Client: A loop glutamate, ringed by antibody residues, marks this site on a PadR N-terminal domain-containing transcription regulator.

The target is: MKGYLGEFEELVLLTVAGLGEEAYGASIKELIENRTNRNISIGALHSTITRLEEKGLLKSWLGEPTQERGGRRKRFFEVTHQGKISLHEVKSLRDDLWKLSKSTLSLSR

The starting antibody Fv is: VH: QVQLQESGPGLVKPSETLSLTCTVSGFSVSKHAWHWVRQAPGKGLEWLGVIYAGGNTNYNTPFTSRLTISVDTSKNQFSLKLSSVTAADTAVYYCARSSKGAISHWGQGTLVTVSS VL: EIVLTQSPDFQSVTPKEKVTITCRASQSVEDDLHWYQQKPDQSPKLLIKHASTLQSGIPSRFSGSGSGTDFTLTINSLEAEDAATYYCQQSFGLRWTFGQGTKLEIK

Co-folded model of the target and the binder:
Amino acid sequence: MKGYLGEFEELVLLTVAGLGEEAYGASIKELIENRTNRNISIGALHSTITRLEEKGLLKSWLGEPTQERGGRRKRFFEVTHQGKISLHEVKSLRDDLWKLSKSTLSLSR
Amino acid sequence: QVQLQESGPGLVKPSETLSLTCTVSGFSVSKHAWHWVRQAPGKGLEWLGVIYAGGNTNYNTPFTSRLTISVDTSKNQFSLKLSSVTAADTAVYYCARSSKGAISHWGQGTLVTVSS
Amino acid sequence: EIVLTQSPDFQSVTPKEKVTITCRASQSVEDDLHWYQQKPDQSPKLLIKHASTLQSGIPSRFSGSGSGTDFTLTINSLEAEDAATYYCQQSFGLRWTFGQGTKLEIK
């Protein structure tokens, strides 16, 4: 099975993998914004996460329940085995194209 | 069980680099988020930064230019380097592990004094 | 930066009484608020995670409540070994912070 992996989908998967056990909505959003200098809406992030879960590239679970009335459980995320495969496929394609373009894309001089 | 032990020099001269190592036993250093927290004598706890399972780091704002946290998977260790230290960096330094935002495991702490 | 302000800074308390410590965040941290106990010359110890979840091995006289910006740690019947400094900590987002601490002494 081969799905298209959009640029933002790739960023989200990589960010989740990088955060490990600390991967949740706020941390993912902040890390992407800090590393890319982009302003990411929480709605766009949640939409992308939903698509990644539907594609089987990301999975989630709820955090521990709180004792407070009305408290929210935090969702935590993890890249699936298929998500790792998709990331490696994109990286491999990019690495191959960079090899073909090395002299043309040189920044030296 | 997961155990954390800080090691390194207890005395560092001003302007030099403070270097500490945390040895992790009972679990792989590559699979969790690892923190450094310090406490100046008589003062409160100050979060310095974290290294995540994927190797990304995040540092508290005052330390972004001076702090480096790194992992050595072959020794199952993570480390702190804090450059250009002053007397204000004198503190007890704790290594720690978090899970889902809570810092559940702490080393015993090591005092580092910055003095000429 | 999310500032956590604890109240009171210091409290002298009689054994067996109820103690309440508050932590106010400068902006909402949802339920990402945790409490620690630190006895003299010891490492901090996690008491309460995610506002209200008691950490395994912590006596049931400790409890936590709140969400958003206002949080409370309660010790329902203070014991002598509870003399310590207590800290709140938030994990909302990437930059974590601690409150300034609340020192409890036994009268």

Consultant: That is target Glu22, which hydrogen-bonds with VH Ser98 and the backbone of VH Lys100 and Gly101, while VH Tyr52 and VL Trp96 lie against it. Binder residues carry VH or VL labels, and numbering is sequential along each chain. None of these binders has been made or tested; structures and binding effects alike are predictions.

Client: If we swap in VH Gly101→Thr, does the binder hold on any differently?

Consultant: Yes, its predicted hold is far weaker. This CDR-H3 glycine offers its backbone to target Glu22, and with threonine no reliable complex emerges. A branched side chain may crowd the loop.

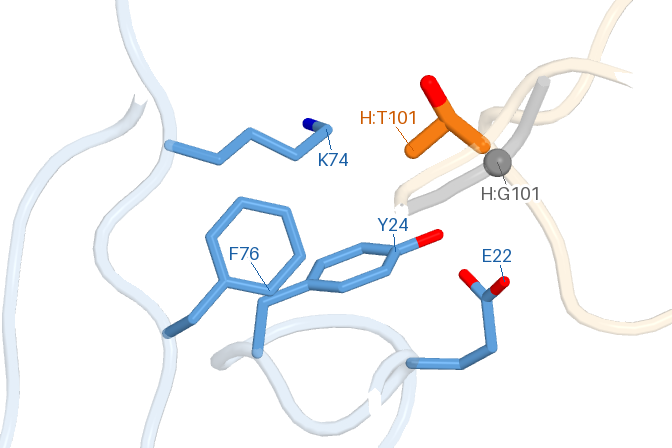
VH Gly101→Thr near target Glu22, Tyr24, Lys74 and Phe76, with the old residue gray, the new orange and the target blue. Throughout, dashed lines are the polar contacts of just the one model drawn; the text follows the consensus of the predictions, so the two can differ.

Client: Up, down or flat: binding after VH Ala53→Val?

Consultant: Up, as predicted binding goes. In CDR-H2, alanine only grazes target Gly18 and Gly20, whereas valine rests against Gly20, probably covering backbone that glycine leaves exposed. This variant becomes the best design so far.

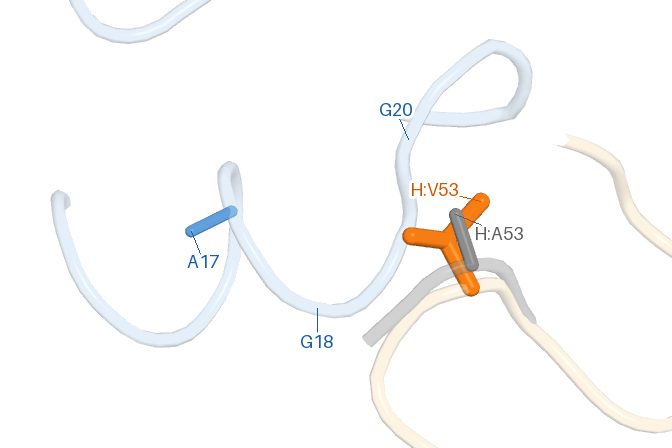
VH Ala53→Val beside target Ala17, Gly18 and Gly20.

Client: What does VH Val53→Ala with VL Thr53→Val do to affinity?

Consultant: It reduces predicted affinity. VH position 53 gives up its useful packing against target Gly20. In CDR-L2, valine meets target Thr66 instead of Glu64 and lacks the hydroxyl that bonds to Pro65's backbone, which may add to the loss. Neither replacement is kept.

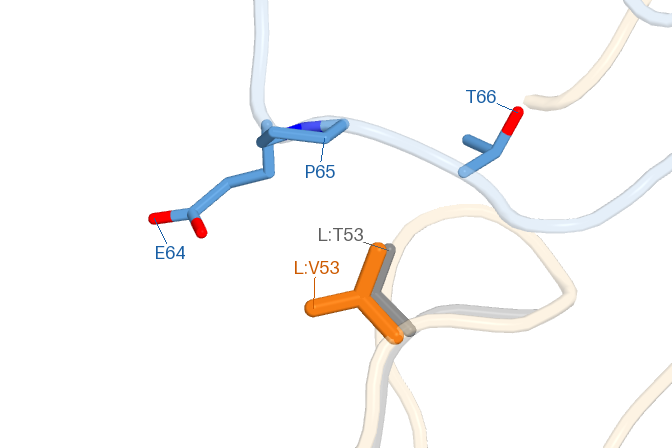
VL Thr53→Val beside target Glu64, Pro65 and Thr66.

Client: Is VL Trp96→Tyr tolerated without loss of affinity?

Consultant: No, computed affinity falls sharply. This CDR-L3 tryptophan leans on target Glu22. A smaller ring may leave a gap, though the variant yields no dependable structure to inspect.

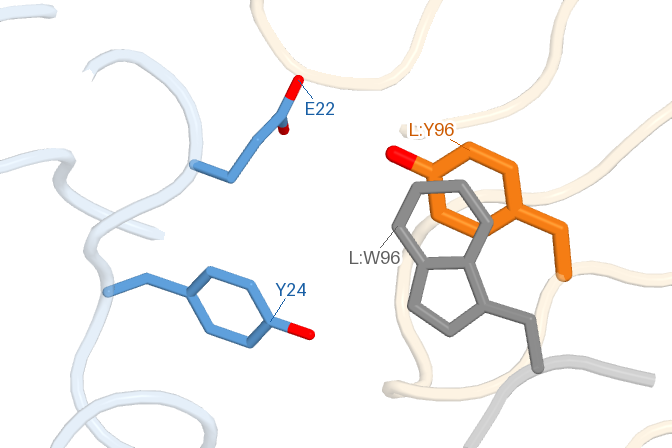
VL Trp96→Tyr near target Glu22 and Tyr24.

Client: Does VH Tyr52→Glu with VL Gly93→Ala disrupt association?

Consultant: Yes, modelled association is badly disrupted, and the binder's placement becomes uncertain. The tyrosine covers target Leu19 and Glu22, and the glycine's backbone bonds to Tyr24. Glutamate could repel Glu22, or alanine could strain CDR-L3; their effects cannot be separated.

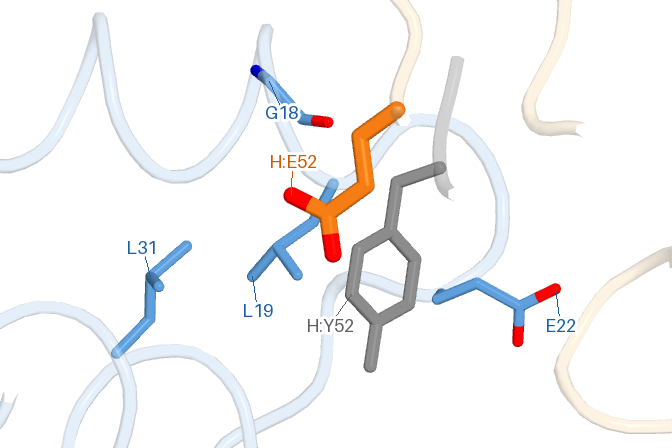
VH Tyr52→Glu near target Gly18, Leu19, Glu22 and Leu31.

Client: With VL Ser91→Val, does the binder's hold change?

Consultant: Yes, it is predicted to loosen. Serine's backbone hydrogen bond to target Tyr24 disappears, valine hardly reaches Tyr24 or Lys74, and VL Trp96 loses its contact with Glu22. Branching may shift CDR-L3.

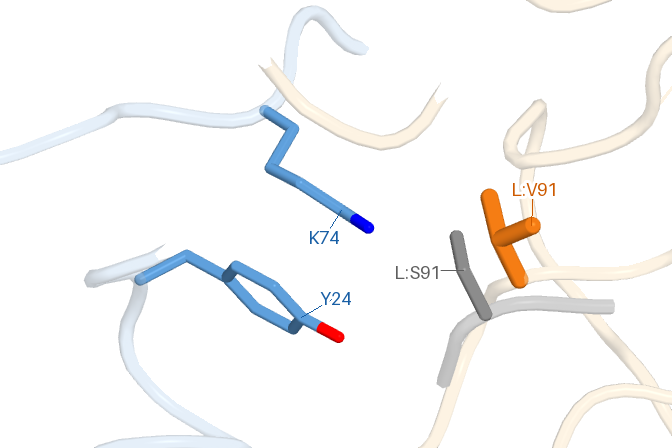
VL Ser91→Val beside target Tyr24 and Lys74.

Client: Is binding up, down or flat after VH Ser98→Leu?

Consultant: Far down in the prediction, with no trustworthy bound arrangement. Leucine cannot reproduce a serine hydroxyl's hydrogen bond to target Glu22, and probably puts nonpolar bulk beside its charge.

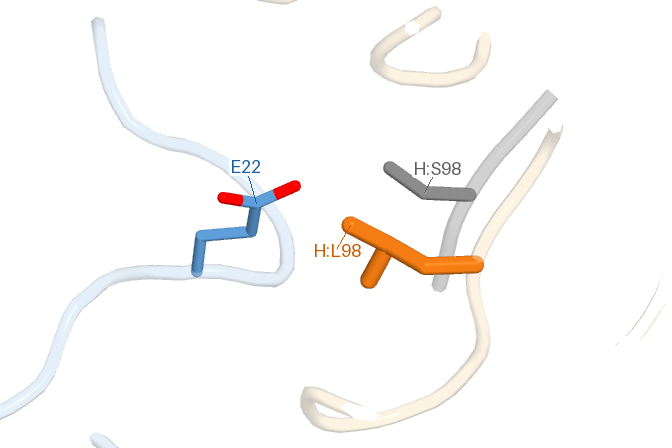
VH Ser98→Leu beside target Glu22.

Client: What does VH Asn56→Phe do to affinity?

Consultant: It raises expected affinity. Asparagine's hydrogen bond to target Arg35 gives way to a ring lying against Gly18 and Leu31. Burying that helical surface plausibly outweighs the lost bond. The replacement is carried forward alongside VH Val53.

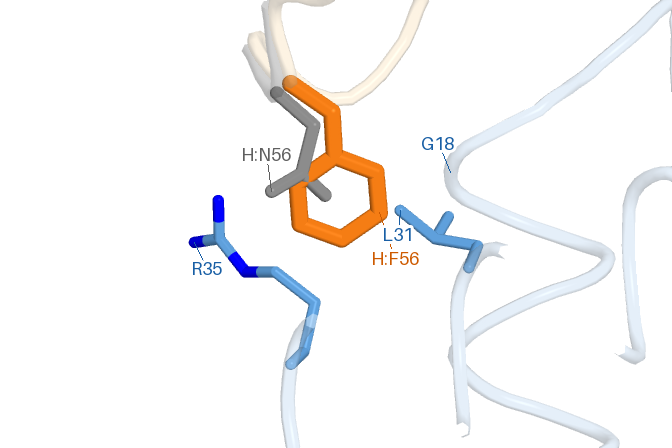
VH Asn56→Phe near target Gly18, Leu31 and Arg35.

Client: Is VH Val53→Leu with VL Phe92→Ala tolerated?

Consultant: No, much of the predicted affinity is lost. Leucine preserves valine's backbone bond to target Gly18 and its contact with Gly20. Alanine only brushes Tyr24 and Ala26, where phenylalanine sits against Ala26. That suggests the missing ring matters, but neither replacement is tried alone.

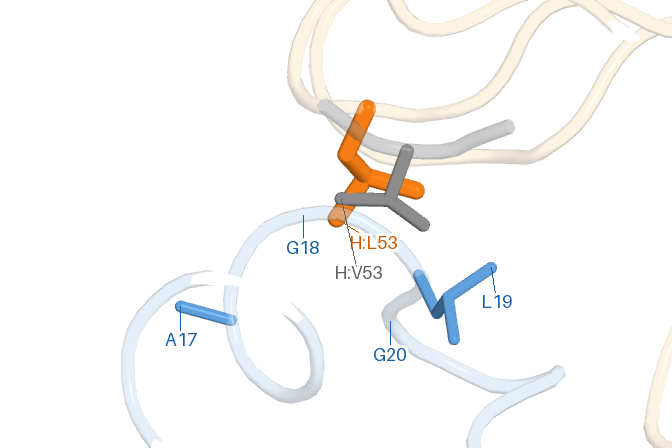
VH Val53→Leu beside target Ala17, Gly18, Leu19 and Gly20.

Client: Does VH Tyr52→Arg with VH Lys100→Tyr disrupt association?

Consultant: Yes, severely in the prediction, leaving no credible complex. The original tyrosine contacts target Leu19 and Glu22, while the lysine lies along Phe76 and bonds to Glu22 through its backbone. Either replacement could upset the fit around that glutamate.

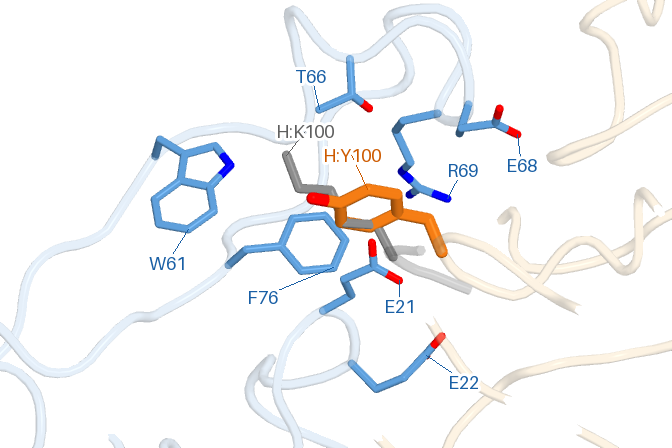
VH Lys100→Tyr near target Glu21, Glu22 and Phe76.

Client: If we swap in VH Gly101→Thr now that VH Val53 and Phe56 are present, does the hold change?

Consultant: Yes, the computed hold is far weaker than in the best design so far. Threonine keeps the backbone bond to target Glu22 and touches Tyr24, which gains a bond from VL Phe92's backbone. But VH Lys100 loses its bond to Glu22, and VL Trp96 its packing there. Glycine apparently lets these neighbours settle around the glutamate.

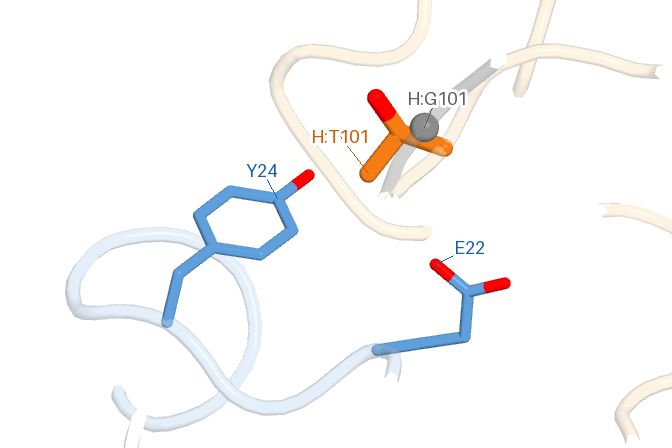
VH Gly101→Thr beside target Glu22 and Tyr24.

Client: Up, down or flat after VH Tyr52→Phe with VL Asp32→Met?

Consultant: Predicted binding goes up, and both replacements are kept. Phenylalanine retains the contacts with target Leu19 and Glu22 without a hydroxyl. Methionine gives up a salt bridge to Lys74 but stays against it and reaches Tyr24. The added packing may help, though the credit belongs to the pair.

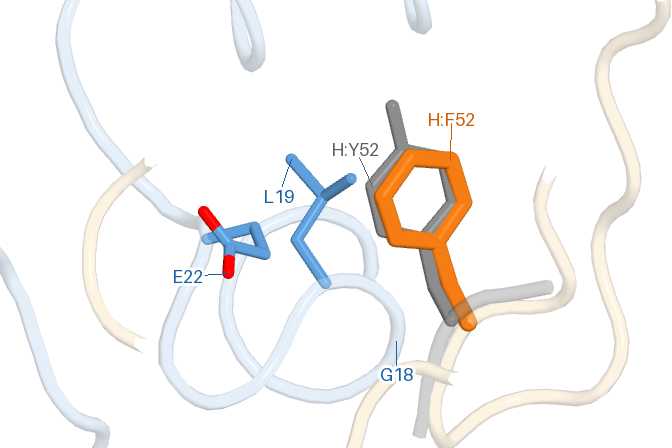
VH Tyr52→Phe near target Gly18, Leu19 and Glu22.

Client: What does VL Asp31→Asn do to affinity?

Consultant: It leaves computed affinity about the same. Both residues merely skim target Arg72 and Lys74, so the charge seems dispensable. VL Met32 gains contact with target Phe76 without evident benefit, and aspartate stays.

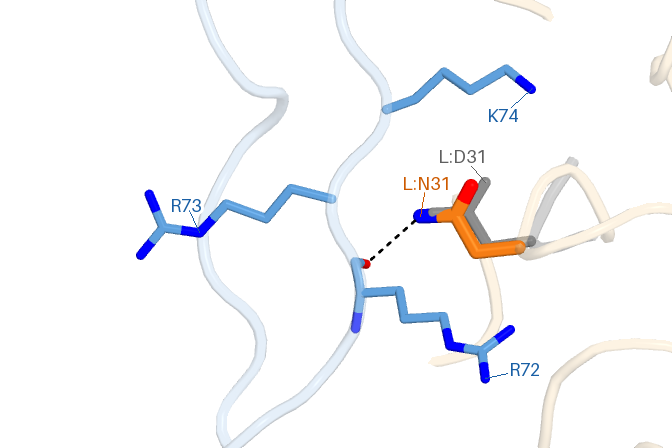
VL Asp31→Asn near target Arg72, Arg73 and Lys74.

Client: Is VL Asp31→Gly tolerated?

Consultant: Yes, with predicted affinity essentially unchanged. Even the faint contacts with target Arg72 and Lys74 fade, consistent with a peripheral CDR-L1 position. The replacement is not adopted.

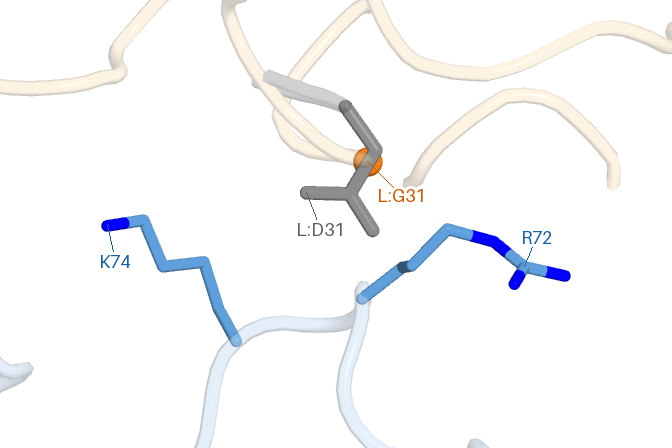
VL Asp31→Gly near target Arg72 and Lys74.

Client: Does VL His50→Leu disrupt association?

Consultant: No, modelled association is about the same. Histidine grazes target Phe76 and leucine grazes Glu64, so neither appears to contribute much. Histidine remains.

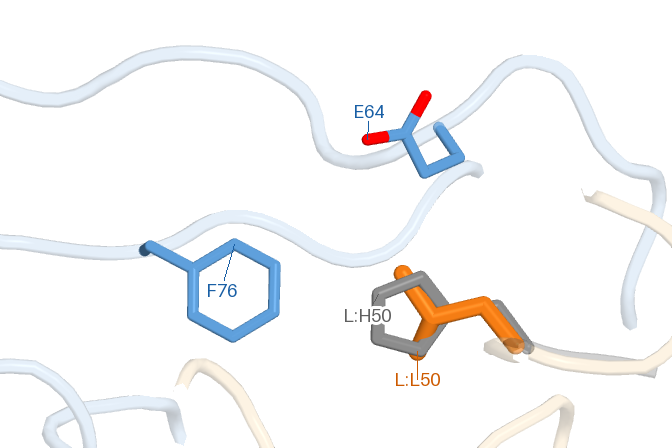
VL His50→Leu near target Glu64 and Phe76.

Client: Does the VH Phe56→Asp variant hold on any differently?

Consultant: Not really, by prediction. Phenylalanine here lies against target Gly18, Leu31 and Arg35. Aspartate keeps the latter two contacts and adds a salt bridge to Arg35, unavailable to the original asparagine, which may offset losing the ring. The best design so far keeps phenylalanine.

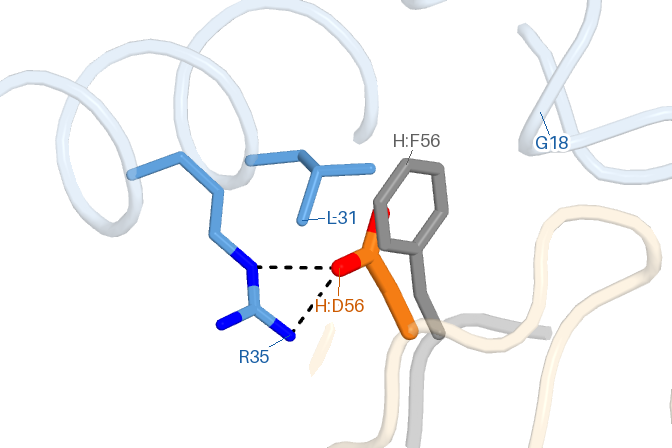
VH Phe56→Asp near target Gly18, Leu31 and Arg35.

Client: Up, down or flat after VH Ser98→Arg with VL Met32→Trp?

Consultant: Predicted binding is far down. Arginine trades serine's hydrogen bond for a salt bridge to target Glu22 and bonds to Tyr24, while tryptophan adds Phe76 to methionine's contacts. VL Asp31 and VL Lys49 also gain salt bridges. However, backbone bonds from VH Val53 to target Gly18 and VH Ser99 to Glu22 vanish, as does VL Glu30's salt bridge to Lys74. Either bulky replacement may displace the loops.

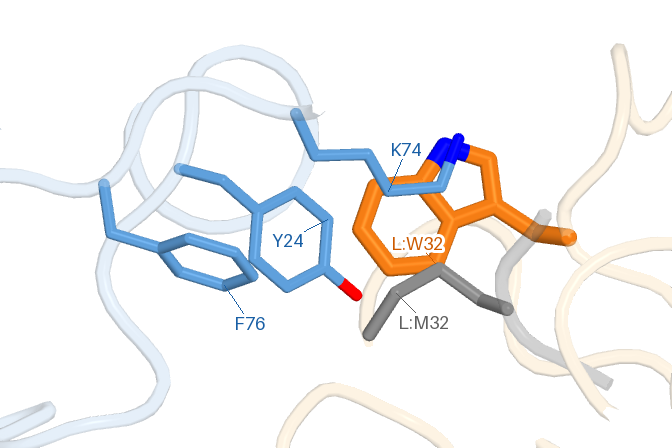
VL Met32→Trp near target Tyr24, Lys74 and Phe76.

Client: Which design comes out best overall?

Consultant: The one combining VH Tyr52→Phe, VH Ala53→Val, VH Asn56→Phe and VL Asp32→Met. It is predicted to bind far better than the start, with a confidently modelled interface.

Its sequence is: VH: QVQLQESGPGLVKPSETLSLTCTVSGFSVSKHAWHWVRQAPGKGLEWLGVIFVGGFTNYNTPFTSRLTISVDTSKNQFSLKLSSVTAADTAVYYCARSSKGAISHWGQGTLVTVSS VL: EIVLTQSPDFQSVTPKEKVTITCRASQSVEDMLHWYQQKPDQSPKLLIKHASTLQSGIPSRFSGSGSGTDFTLTINSLEAEDAATYYCQQSFGLRWTFGQGTKLEIK

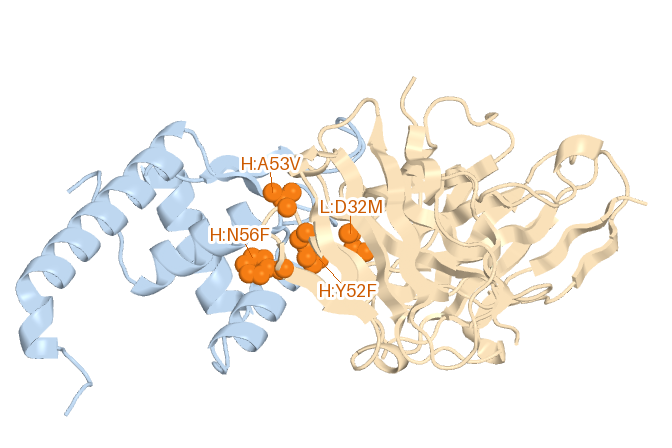
The final complex, with the target pale blue, the binder pale orange and side chains that differ from the start as orange spheres.

Client: What does this target want from a binder?

Consultant: The predictions favor a close fit around target Glu22: small, polar VH Ser98, glycine at VH 101, backbone hydrogen bonds from VH 99 to 101, an aromatic ring at VH 52 and tryptophan at VL 96. Next door, VH His32 and Arg97 engage target Glu21.

Around that core, they favor valine at VH 53 against target Gly20, and either phenylalanine or aspartate at VH 56 by Leu31 and Arg35. VL Met32 suits target Tyr24 and Lys74, at least alongside VH Phe52. VL Ser91 and Gly93 supply backbone bonds to target Tyr24, while hydrophobic VL Phe92 and Leu94 cover the adjoining helix. VL 31 and 50 appear permissive.

They argue against enlarging VH Ser98, VH Gly101 or VL Ser91, shrinking VL Trp96, or gaining contacts at the expense of the backbone bonds around target Glu22.